Changing an antibody Fv against a DUF3630 family protein

The target is a DUF3630 family protein: MHFGLERYQLAPCSVVLSLSEFDFDRFPQWGEVLLAQLPATLIEAQLDGDLHSWLIDFEDCRLLLKAEHYSEAVWLEPIDPVQSQAVMDYLAQLFERGFHLVV

The starting Fv, with VH and VL each numbered sequentially: VH: EVQLVESGGGLVKPGGSLRLSCAASGFTDSVGIDHWVRQAPGKGLEWVSSINSFDGRTYYADSVKGRFTISRDNSGNSLFLQMNSLRVEDTAVYYCARDGPIEEDDEVYYALVNWGQGTLVTVSS VL: QSVLTQTPSASGTPGQRVTISCSGSRSFSGLSFLYWFQQFPGAAPQLLIYRNDKRHSGVPARFSGSKSDTSASLAISGLRSEDEAHYYCAAWDNSLNAFVFGGGTKVTVL

Modelled complex:
Amino acid sequence: MHFGLERYQLAPCSVVLSLSEFDFDRFPQWGEVLLAQLPATLIEAQLDGDLHSWLIDFEDCRLLLKAEHYSEAVWLEPIDPVQSQAVMDYLAQLFERGFHLVV
Amino acid sequence: EVQLVESGGGLVKPGGSLRLSCAASGFTDSVGIDHWVRQAPGKGLEWVSSINSFDGRTYYADSVKGRFTISRDNSGNSLFLQMNSLRVEDTAVYYCARDGPIEEDDEVYYALVNWGQGTLVTVSS
Amino acid sequence: QSVLTQTPSASGTPGQRVTISCSGSRSFSGLSFLYWFQQFPGAAPQLLIYRNDKRHSGVPARFSGSKSDTSASLAISGLRSEDEAHYYCAAWDNSLNAFVFGGGTKVTVL
């Protein structure tokens, strides 16, 4: 499974990912492997209908990792965009190169 | 705009060592990935090494592994390449390069936009 | 083992369209988006194209990039004498953890 960068938006701040395969129901499996490889810590996981929202800690920044069922979208957004700018810039560069998920 | 200036090139005998430096100036506050790229006389571009300034991970071309070490000065905004056990085939112009942002409307992408003018390394007996 | 292969040369007269090809040894499997660089004699490379087909700021519209599953190209429409240079495709290879350049194409304006 391969993650790439679809786009990096400044307002609202988000890193939108492209996936080689999307399976909403398997997001907890992908999400755990992705977090282990960044690395990041899962703080809280929430599923509201067709939206996964995972609060994570990456490099001392709080981010939300989100996946939406019908749009098949996966993205990262910061809790505090100003304090997280360097981290978001880094994540955009990481996914621009491509990120191969080993599962 | 970011300006990159390489230094430390020169003439050295096979088996010798050199340390290249790349000083960055201009307005830049983002983390990025720095690269060394070389070009032998009359030849194409060859990637040598990269360092990720965010996590400190380093990468090397097979032709230089174990002989070259890339590093950064975390406060001076400088990039270095320590070259040991030099060979005649290491003769080249060495460029430093840095990923930089390209902004298009509300979107940002990173690409290799910043290049120095190069420093010549000649390895000859 | 070249990961990216380019034809060594291309030529045209002013006003013509010149196309430079770039192919991957395993198509483009495991590679990042492609870059294209222009290099004049005695100068550092300059970015022309990123993300396969996006022009960097200030690059004339006569330069265009494209990529399919098996090949990529840089086209120069309305060739001018100032376009005489070497052109390189490049990408990061996630299988090798290495940045890779094609061998370069010398464009000559006749």

Every structure and outcome here is a computed prediction, and no binding was measured.

Round 1. The first changes are VH D99→S + VL R51→N. The aspartate grazes target Q93, while the arginine hydrogen-bonds to the backbone of target L5 and E6 and forms a salt bridge with E96. The variant is a far poorer predicted binder than the start, which remains the best design so far. No reliable pose emerges. Asparagine lacks arginine's reach and charge, a plausible cause, though either change could be responsible.

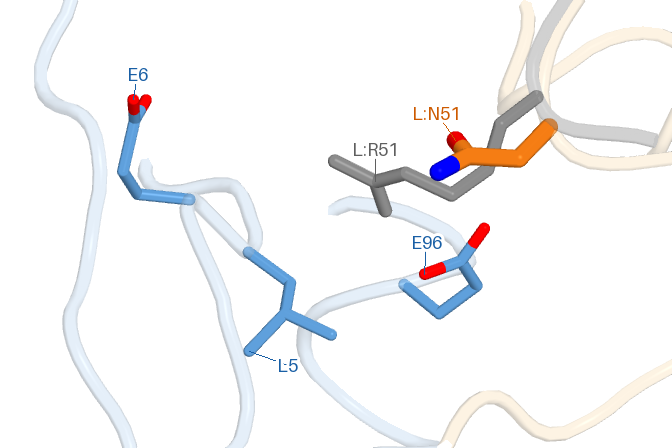
VL R51→N on the earlier design's pose, with the old side chain gray, the new one orange and target L5, E6 and E96 blue. Each close-up shows one of several predicted models, with close polar atoms joined by dashes; a bond that most other predictions lack is treated as absent in the text.

Round 2. In VH V108→P + VL F33→L, the valine pairs backbones with target strand residue Y8 and rests against Y8 and L10; the phenylalanine skims target L5 and E96. The result is a much poorer predicted binder. It docks differently, with VH P108 against target L5 and E96 and VL L33 against target Q85. A backbone bond to target Y8 survives, but proline generally suits strand pairing badly and may reshape CDR-H3.

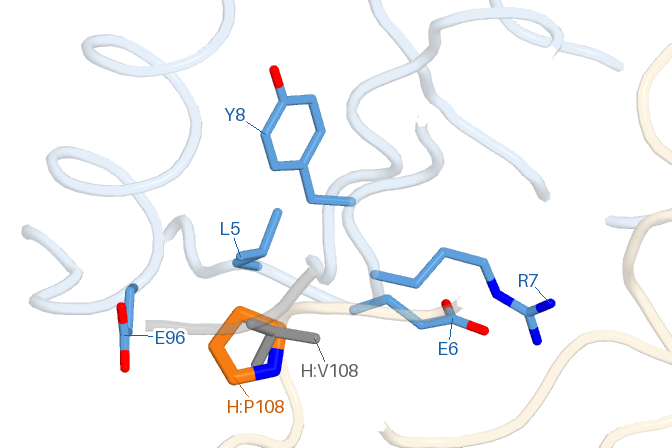
VH V108→P near target L5, Y8 and E96, with the old binder laid onto the new pose.

Round 3. Next comes VH D55→W + VL N94→S. The aspartate lightly touches target Y90, and the asparagine hydrogen-bonds to the backbone of target R97. This design is a poorer predicted binder. Tryptophan lies against target F58, E59 and Y90, but serine lacks the backbone bond and VH Y109 leaves target L5 and R7. The losses may outweigh the added packing.

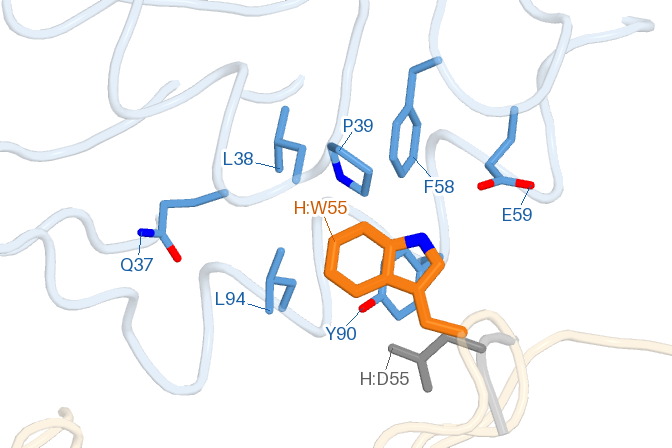
VH D55→W among target residues including F58, E59 and Y90.

Round 4. VH F54→G + VH D106→L alters a ring nestled among target F58, E59, V87 and Y90, and an aspartate that pairs backbones with target L10 and contacts A11. The pair makes a poorer predicted binder. Leucine keeps the backbone bond but not the packing, while glycine only brushes target Y90. Vacating a largely hydrophobic patch probably costs more than a new hydrogen bond from VH D55 to target Y90 returns.

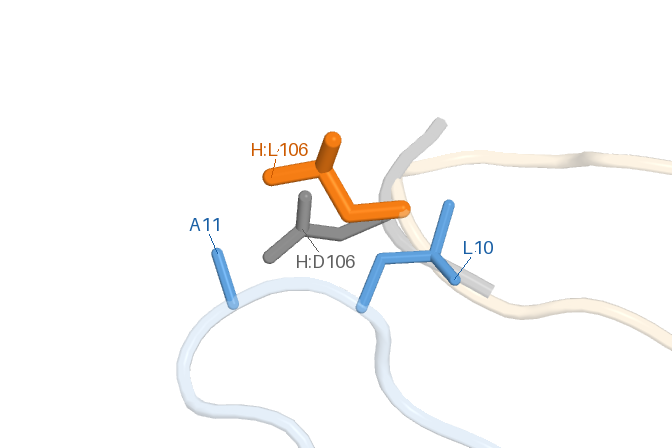
VH D106→L beside target L10 and A11.

Round 5. With VH Y109→E + VL F33→Y, the residues replaced are a tyrosine resting on target L5 and R7 and a phenylalanine grazing target L5 and E96. The variant is a far poorer predicted binder. VL Y33 gains a hydrogen bond to the target L5 backbone, but VH E109 merely brushes target E96. Lost aromatic packing and the approach of two negative charges are likely penalties.

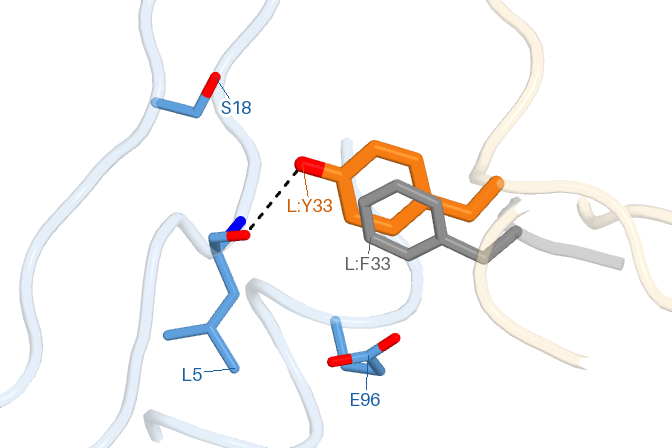
VL F33→Y with target L5, S18 and E96.

Round 6. VH D106→Y + VH Y109→I changes CDR-H3 where it meets target L10 and A11, and L5 and R7, respectively. A much poorer predicted binder results. Without a dependable pose, contacts cannot explain it, though both changes alter side-chain shape along the target strand.

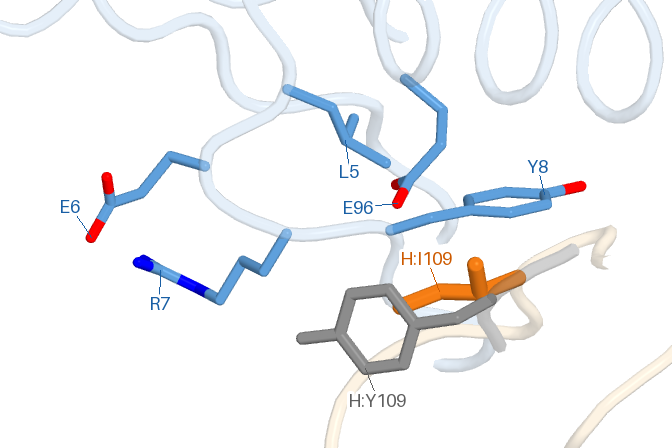
VH Y109→I on the earlier design's pose, near target L5, R7 and E96.

Round 7. This round combines VH V31→A + VH F54→I + VH Y110→R. The valine contacts target Y90 and Q93, the phenylalanine covers the target patch around V87 and Y90, and the tyrosine lies against target Y8, D89 and Q93. The combination is a far poorer predicted binder and cannot be placed with confidence. All three positions face the same target helix, so their packing may be disrupted together.

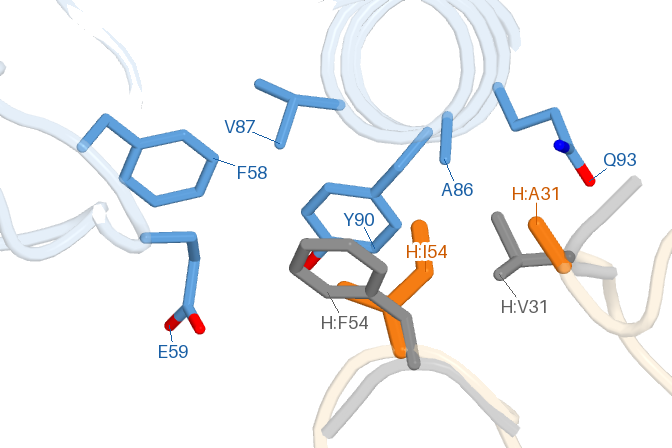
VH F54→I + VH V31→A on the earlier design's pose, with target F58, V87, Y90 and Q93.

Round 8. VH F54→I + VH Y109→H + VL S32→T replaces the ring on the target Y90 patch, the tyrosine on target L5 and R7, and a serine against target R97. This is a much poorer predicted binder. Isoleucine retains only target E59 and Y90, histidine hydrogen-bonds to target E96 instead, and threonine finds no steady partner. Thinner packing at several sites is the likely cause.

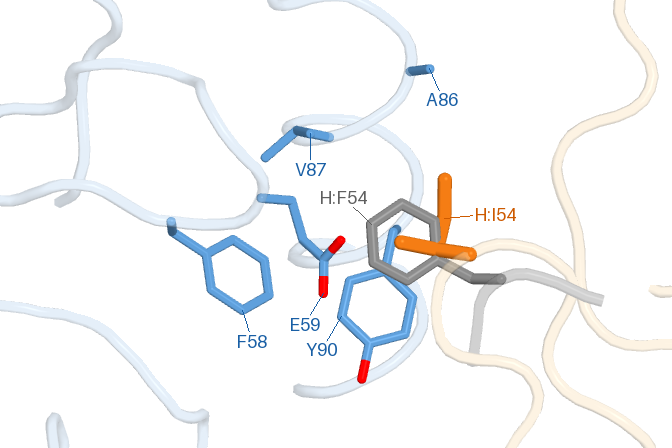
VH F54→I beside target F58, E59, V87 and Y90.

Round 9. In VH G32→R + VH F54→A + VH D106→S, the glycine grazes target Q93, the phenylalanine fills the target Y90 patch, and the aspartate holds target L10 and A11. The design comes out a far poorer predicted binder. Arginine adds little, alanine reaches only target Y90, serine loses the backbone pairing, and VH Y109 slips off the strand. The hold on both helix and strand appears to loosen.

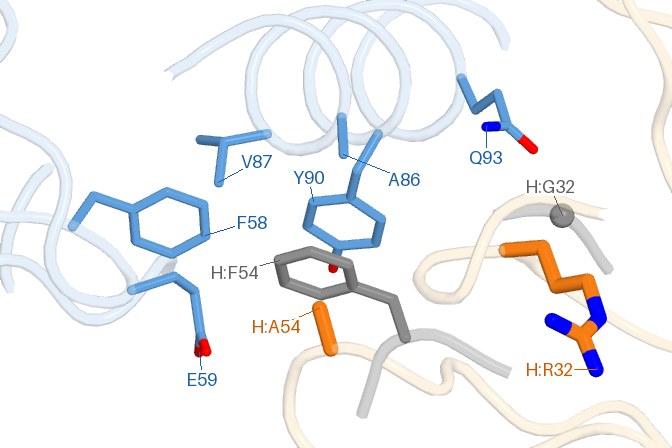
VH F54→A + VH G32→R with target F58, V87, Y90 and Q93.

Round 10. VH I33→R + VL S32→T + VL N94→D changes residues that all contact target R97, the asparagine by bonding to its backbone. Together they give a poorer predicted binder. VL D94 hydrogen-bonds to target H2, VL T32 has no lasting contact, and VH R33 puts a positive charge beside target R97. Repulsion there is a reasonable suspect, though it is not isolated.

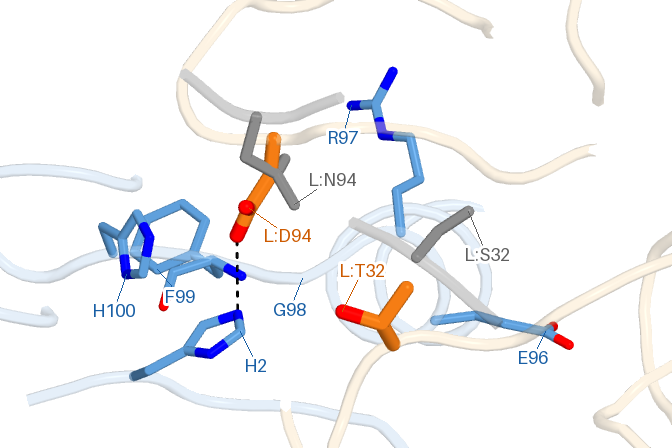
VL N94→D + VL S32→T near target H2, R97, G98 and H100.

Round 11. VH V108→D + VH Y110→R acts on two residues that lie against target Y8, the valine also meeting target L10 and the tyrosine D89 and Q93. The outcome is a far poorer predicted binder, with no trustworthy pose. Charged groups are costly to shield from water and probably suit this surface badly.

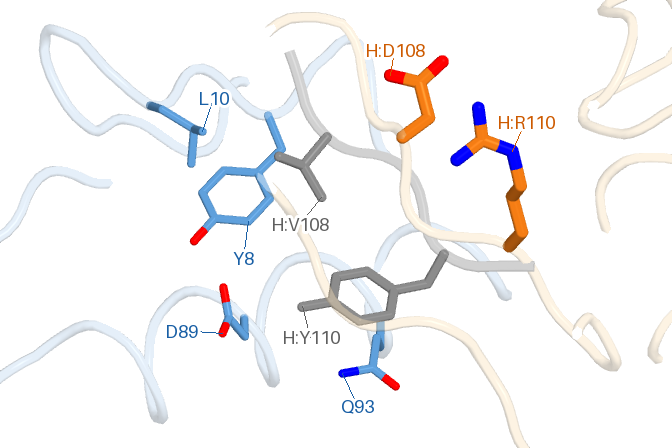
VH Y110→R + VH V108→D on the earlier design's pose, with target Y8, L10, D89 and Q93.

Round 12. In VL F33→R + VL R51→K, the phenylalanine skims target L5 and E96, while the arginine bonds to the target L5 and E6 backbone and pairs with E96. The variant is about as good a predicted binder as the best design so far, and is not kept. VL K51 only grazes target E6, but VL R33 takes over the backbone bonds and salt bridge. An arginine from another loop seems able to do the same job.

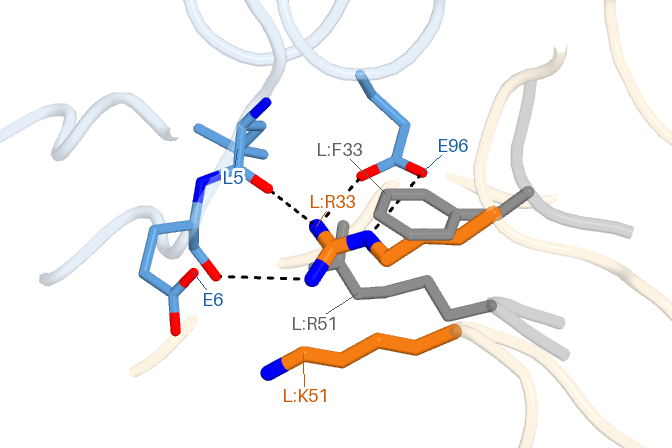
VL F33→R + VL R51→K beside target L5, E6 and E96.

Round 13. VH Y109→D + VL R51→L replaces the tyrosine on target L5 and R7 and the arginine linking target L5, E6 and E96. This yields a much poorer predicted binder whose placement is uncertain. Leucine's side chain cannot hydrogen-bond and aspartate offers little packing surface, so the start of the target strand may lose both partners.

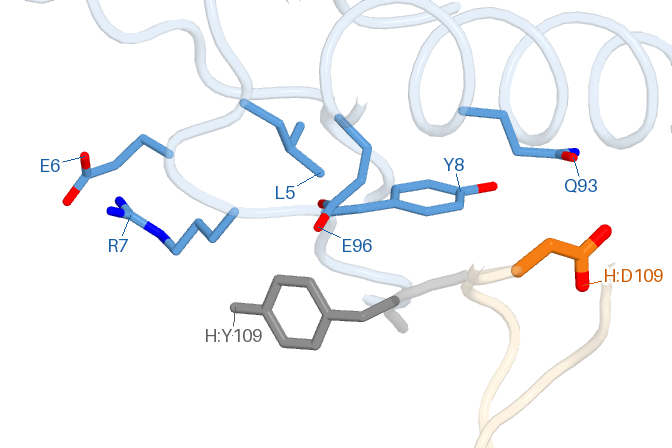
VH Y109→D on the earlier design's pose, near target L5, R7 and E96.

Round 14. VH F54→S + VH Y109→N puts small polar groups in place of the rings on the target Y90 patch and on target L5 and R7. It is a far poorer predicted binder. No convincing pose is found, and the loss of aromatic surface at separate sites is a plausible reason.

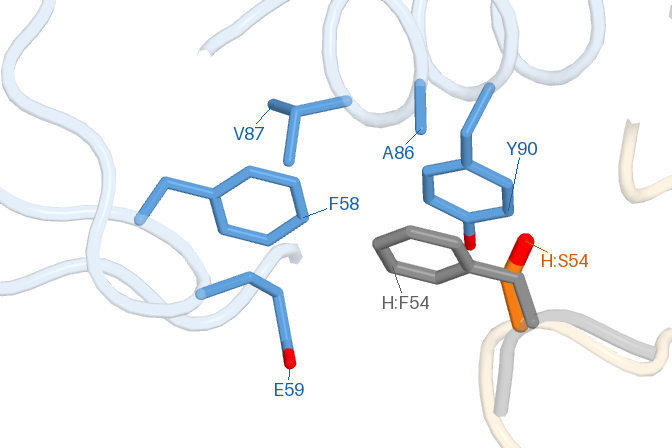
VH F54→S on the earlier design's pose, with target F58, E59, V87 and Y90.

Round 15. For VH I33→W + VH D106→E + VH Y110→N, the old target contacts are R97 for isoleucine, L10 and A11 for aspartate, and Y8, D89 and Q93 for tyrosine. The changes produce a much poorer predicted binder. In a different pose, tryptophan meets target P12, glutamate has no steady contact, and asparagine brushes target L10. Added bulk at one site and a missing ring at another may disfavor the original arrangement.

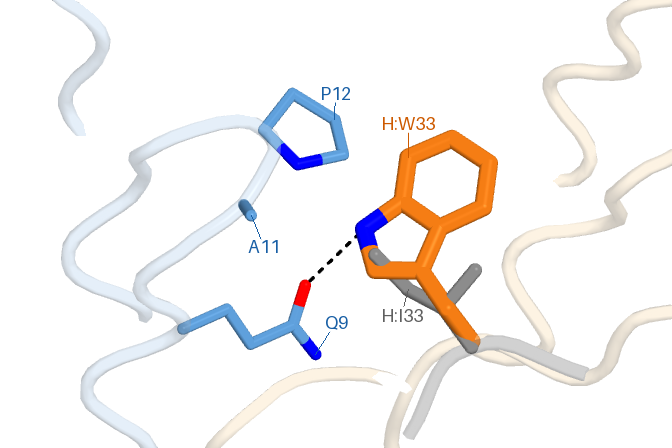
VH I33→W near target Q9, A11 and P12, with the old binder laid onto the new pose.

Round 16. VH F54→Y + VH Y110→Q + VL R51→T alters the ring on the target Y90 patch, the ring against target Y8, D89 and Q93, and the arginine at target L5, E6 and E96. The variant is a far poorer predicted binder and lacks a reliable pose. The last two changes are chemically more drastic, so little can be concluded about tyrosine at VH 54.

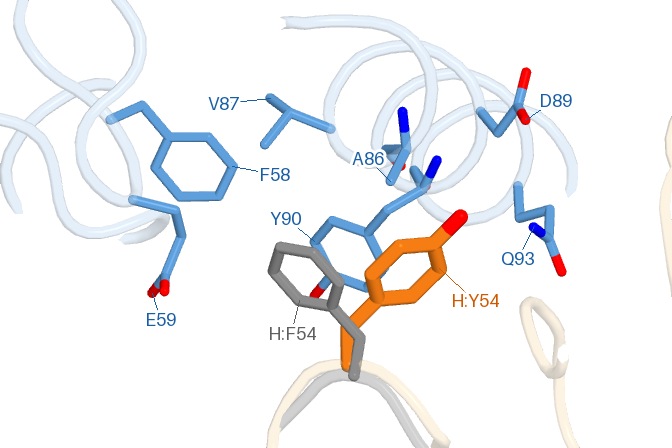
VH F54→Y on the earlier design's pose, beside target F58, E59, V87 and Y90.

Round 17. VH D106→N + VH Y110→F changes the aspartate at target L10 and A11 and the tyrosine against target Y8, D89 and Q93. This is a better predicted binder and becomes the best design so far, so both changes carry forward. Asparagine keeps the old contacts and adds a hydrogen bond to the target A11 backbone, while phenylalanine preserves the ring's packing. Elsewhere, VH D55 bonds to target Y90 and VL N94 to the target G98 backbone, although VL S32 and VL R51 lose some packing. The amide, which can donate a hydrogen bond where aspartate cannot, may help, and the tyrosine hydroxyl seems dispensable, but neither change is tested alone.

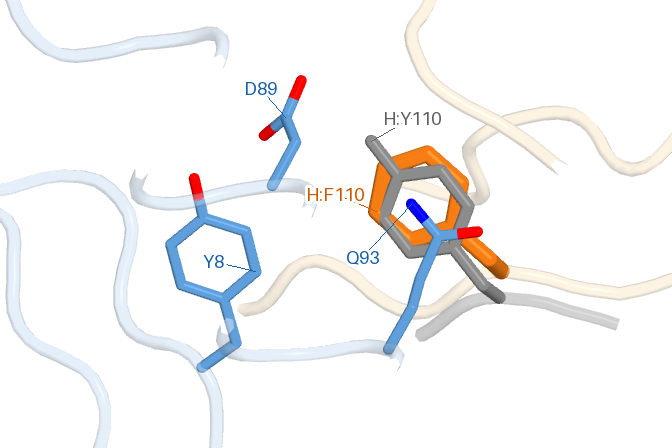
VH Y110→F with target Y8, D89 and Q93.

Round 18. On that design comes VH N52→D + VH P101→K + VL N94→S. VH N52 rests on target Y90, the proline has no steady target contact, and VL N94 touches and bonds to target G98. The result is a better predicted binder, and all three changes are kept. VH D52 stays on target Y90 and forms a salt bridge with R97, while VH K101 forms one with target D89. VL S94 still touches target G98, and VL R51 loses its salt bridge to target E96. Matching the helix's charges probably drives the gain, though the contributions cannot be separated.

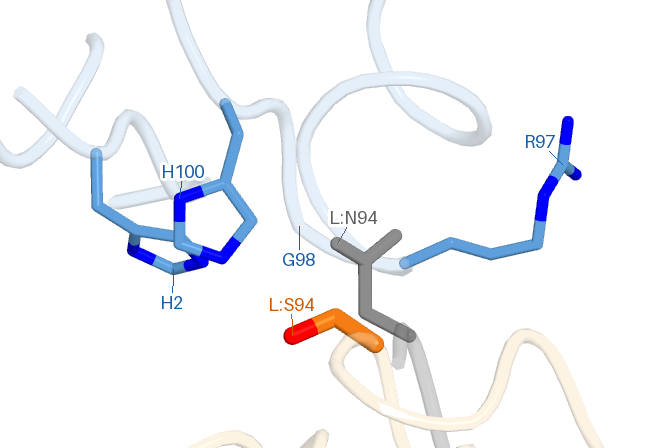
VL N94→S near target H2, R97, G98 and H100.

The best design overall carries VH N52→D + VH P101→K + VH D106→N + VH Y110→F + VL N94→S. It is a far better predicted binder than the start, with a confidently modelled interface.

Its sequence is: VH: EVQLVESGGGLVKPGGSLRLSCAASGFTDSVGIDHWVRQAPGKGLEWVSSIDSFDGRTYYADSVKGRFTISRDNSGNSLFLQMNSLRVEDTAVYYCARDGKIEEDNEVYFALVNWGQGTLVTVSS VL: QSVLTQTPSASGTPGQRVTISCSGSRSFSGLSFLYWFQQFPGAAPQLLIYRNDKRHSGVPARFSGSKSDTSASLAISGLRSEDEAHYYCAAWDSSLNAFVFGGGTKVTVL

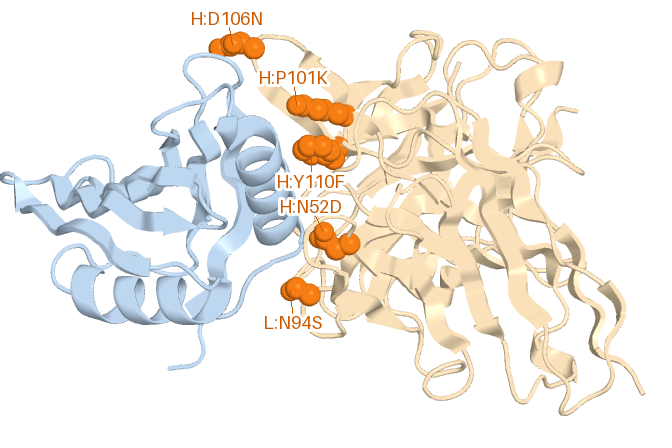
The whole final complex, with the target pale blue, the binder pale orange and side chains that differ from the start as orange spheres.

What this target wants

Along the target strand and the loop after it, the predictions favor backbone pairing by CDR-H3, with a hydrophobic valine at VH 108 against target Y8 and L10, and asparagine at VH 106 bonding to target L10 and A11. They also favor an arginine reaching the target backbone around E6, from VL 51 or VL 33.

On the target helix, they favor aromatic packing flanked by complementary charges. Phenylalanine at VH 54 covers target V87 and Y90, and phenylalanine at VH 110 meets target Y8, D89 and Q93. Lysine at VH 101 pairs with target D89, and aspartate at VH 52 with target R97, against which VH I33 and VL W92 also lie.

The predictions disfavor smaller side chains at VH 54, charged or amide side chains at VH 110, proline or aspartate at VH 108, and positive charge beside target R97. They also argue for keeping VH Y109, since every variant replacing it is a far poorer predicted binder, although it is not among the final design's main contacts. All these preferences are inferred from changes made in combination.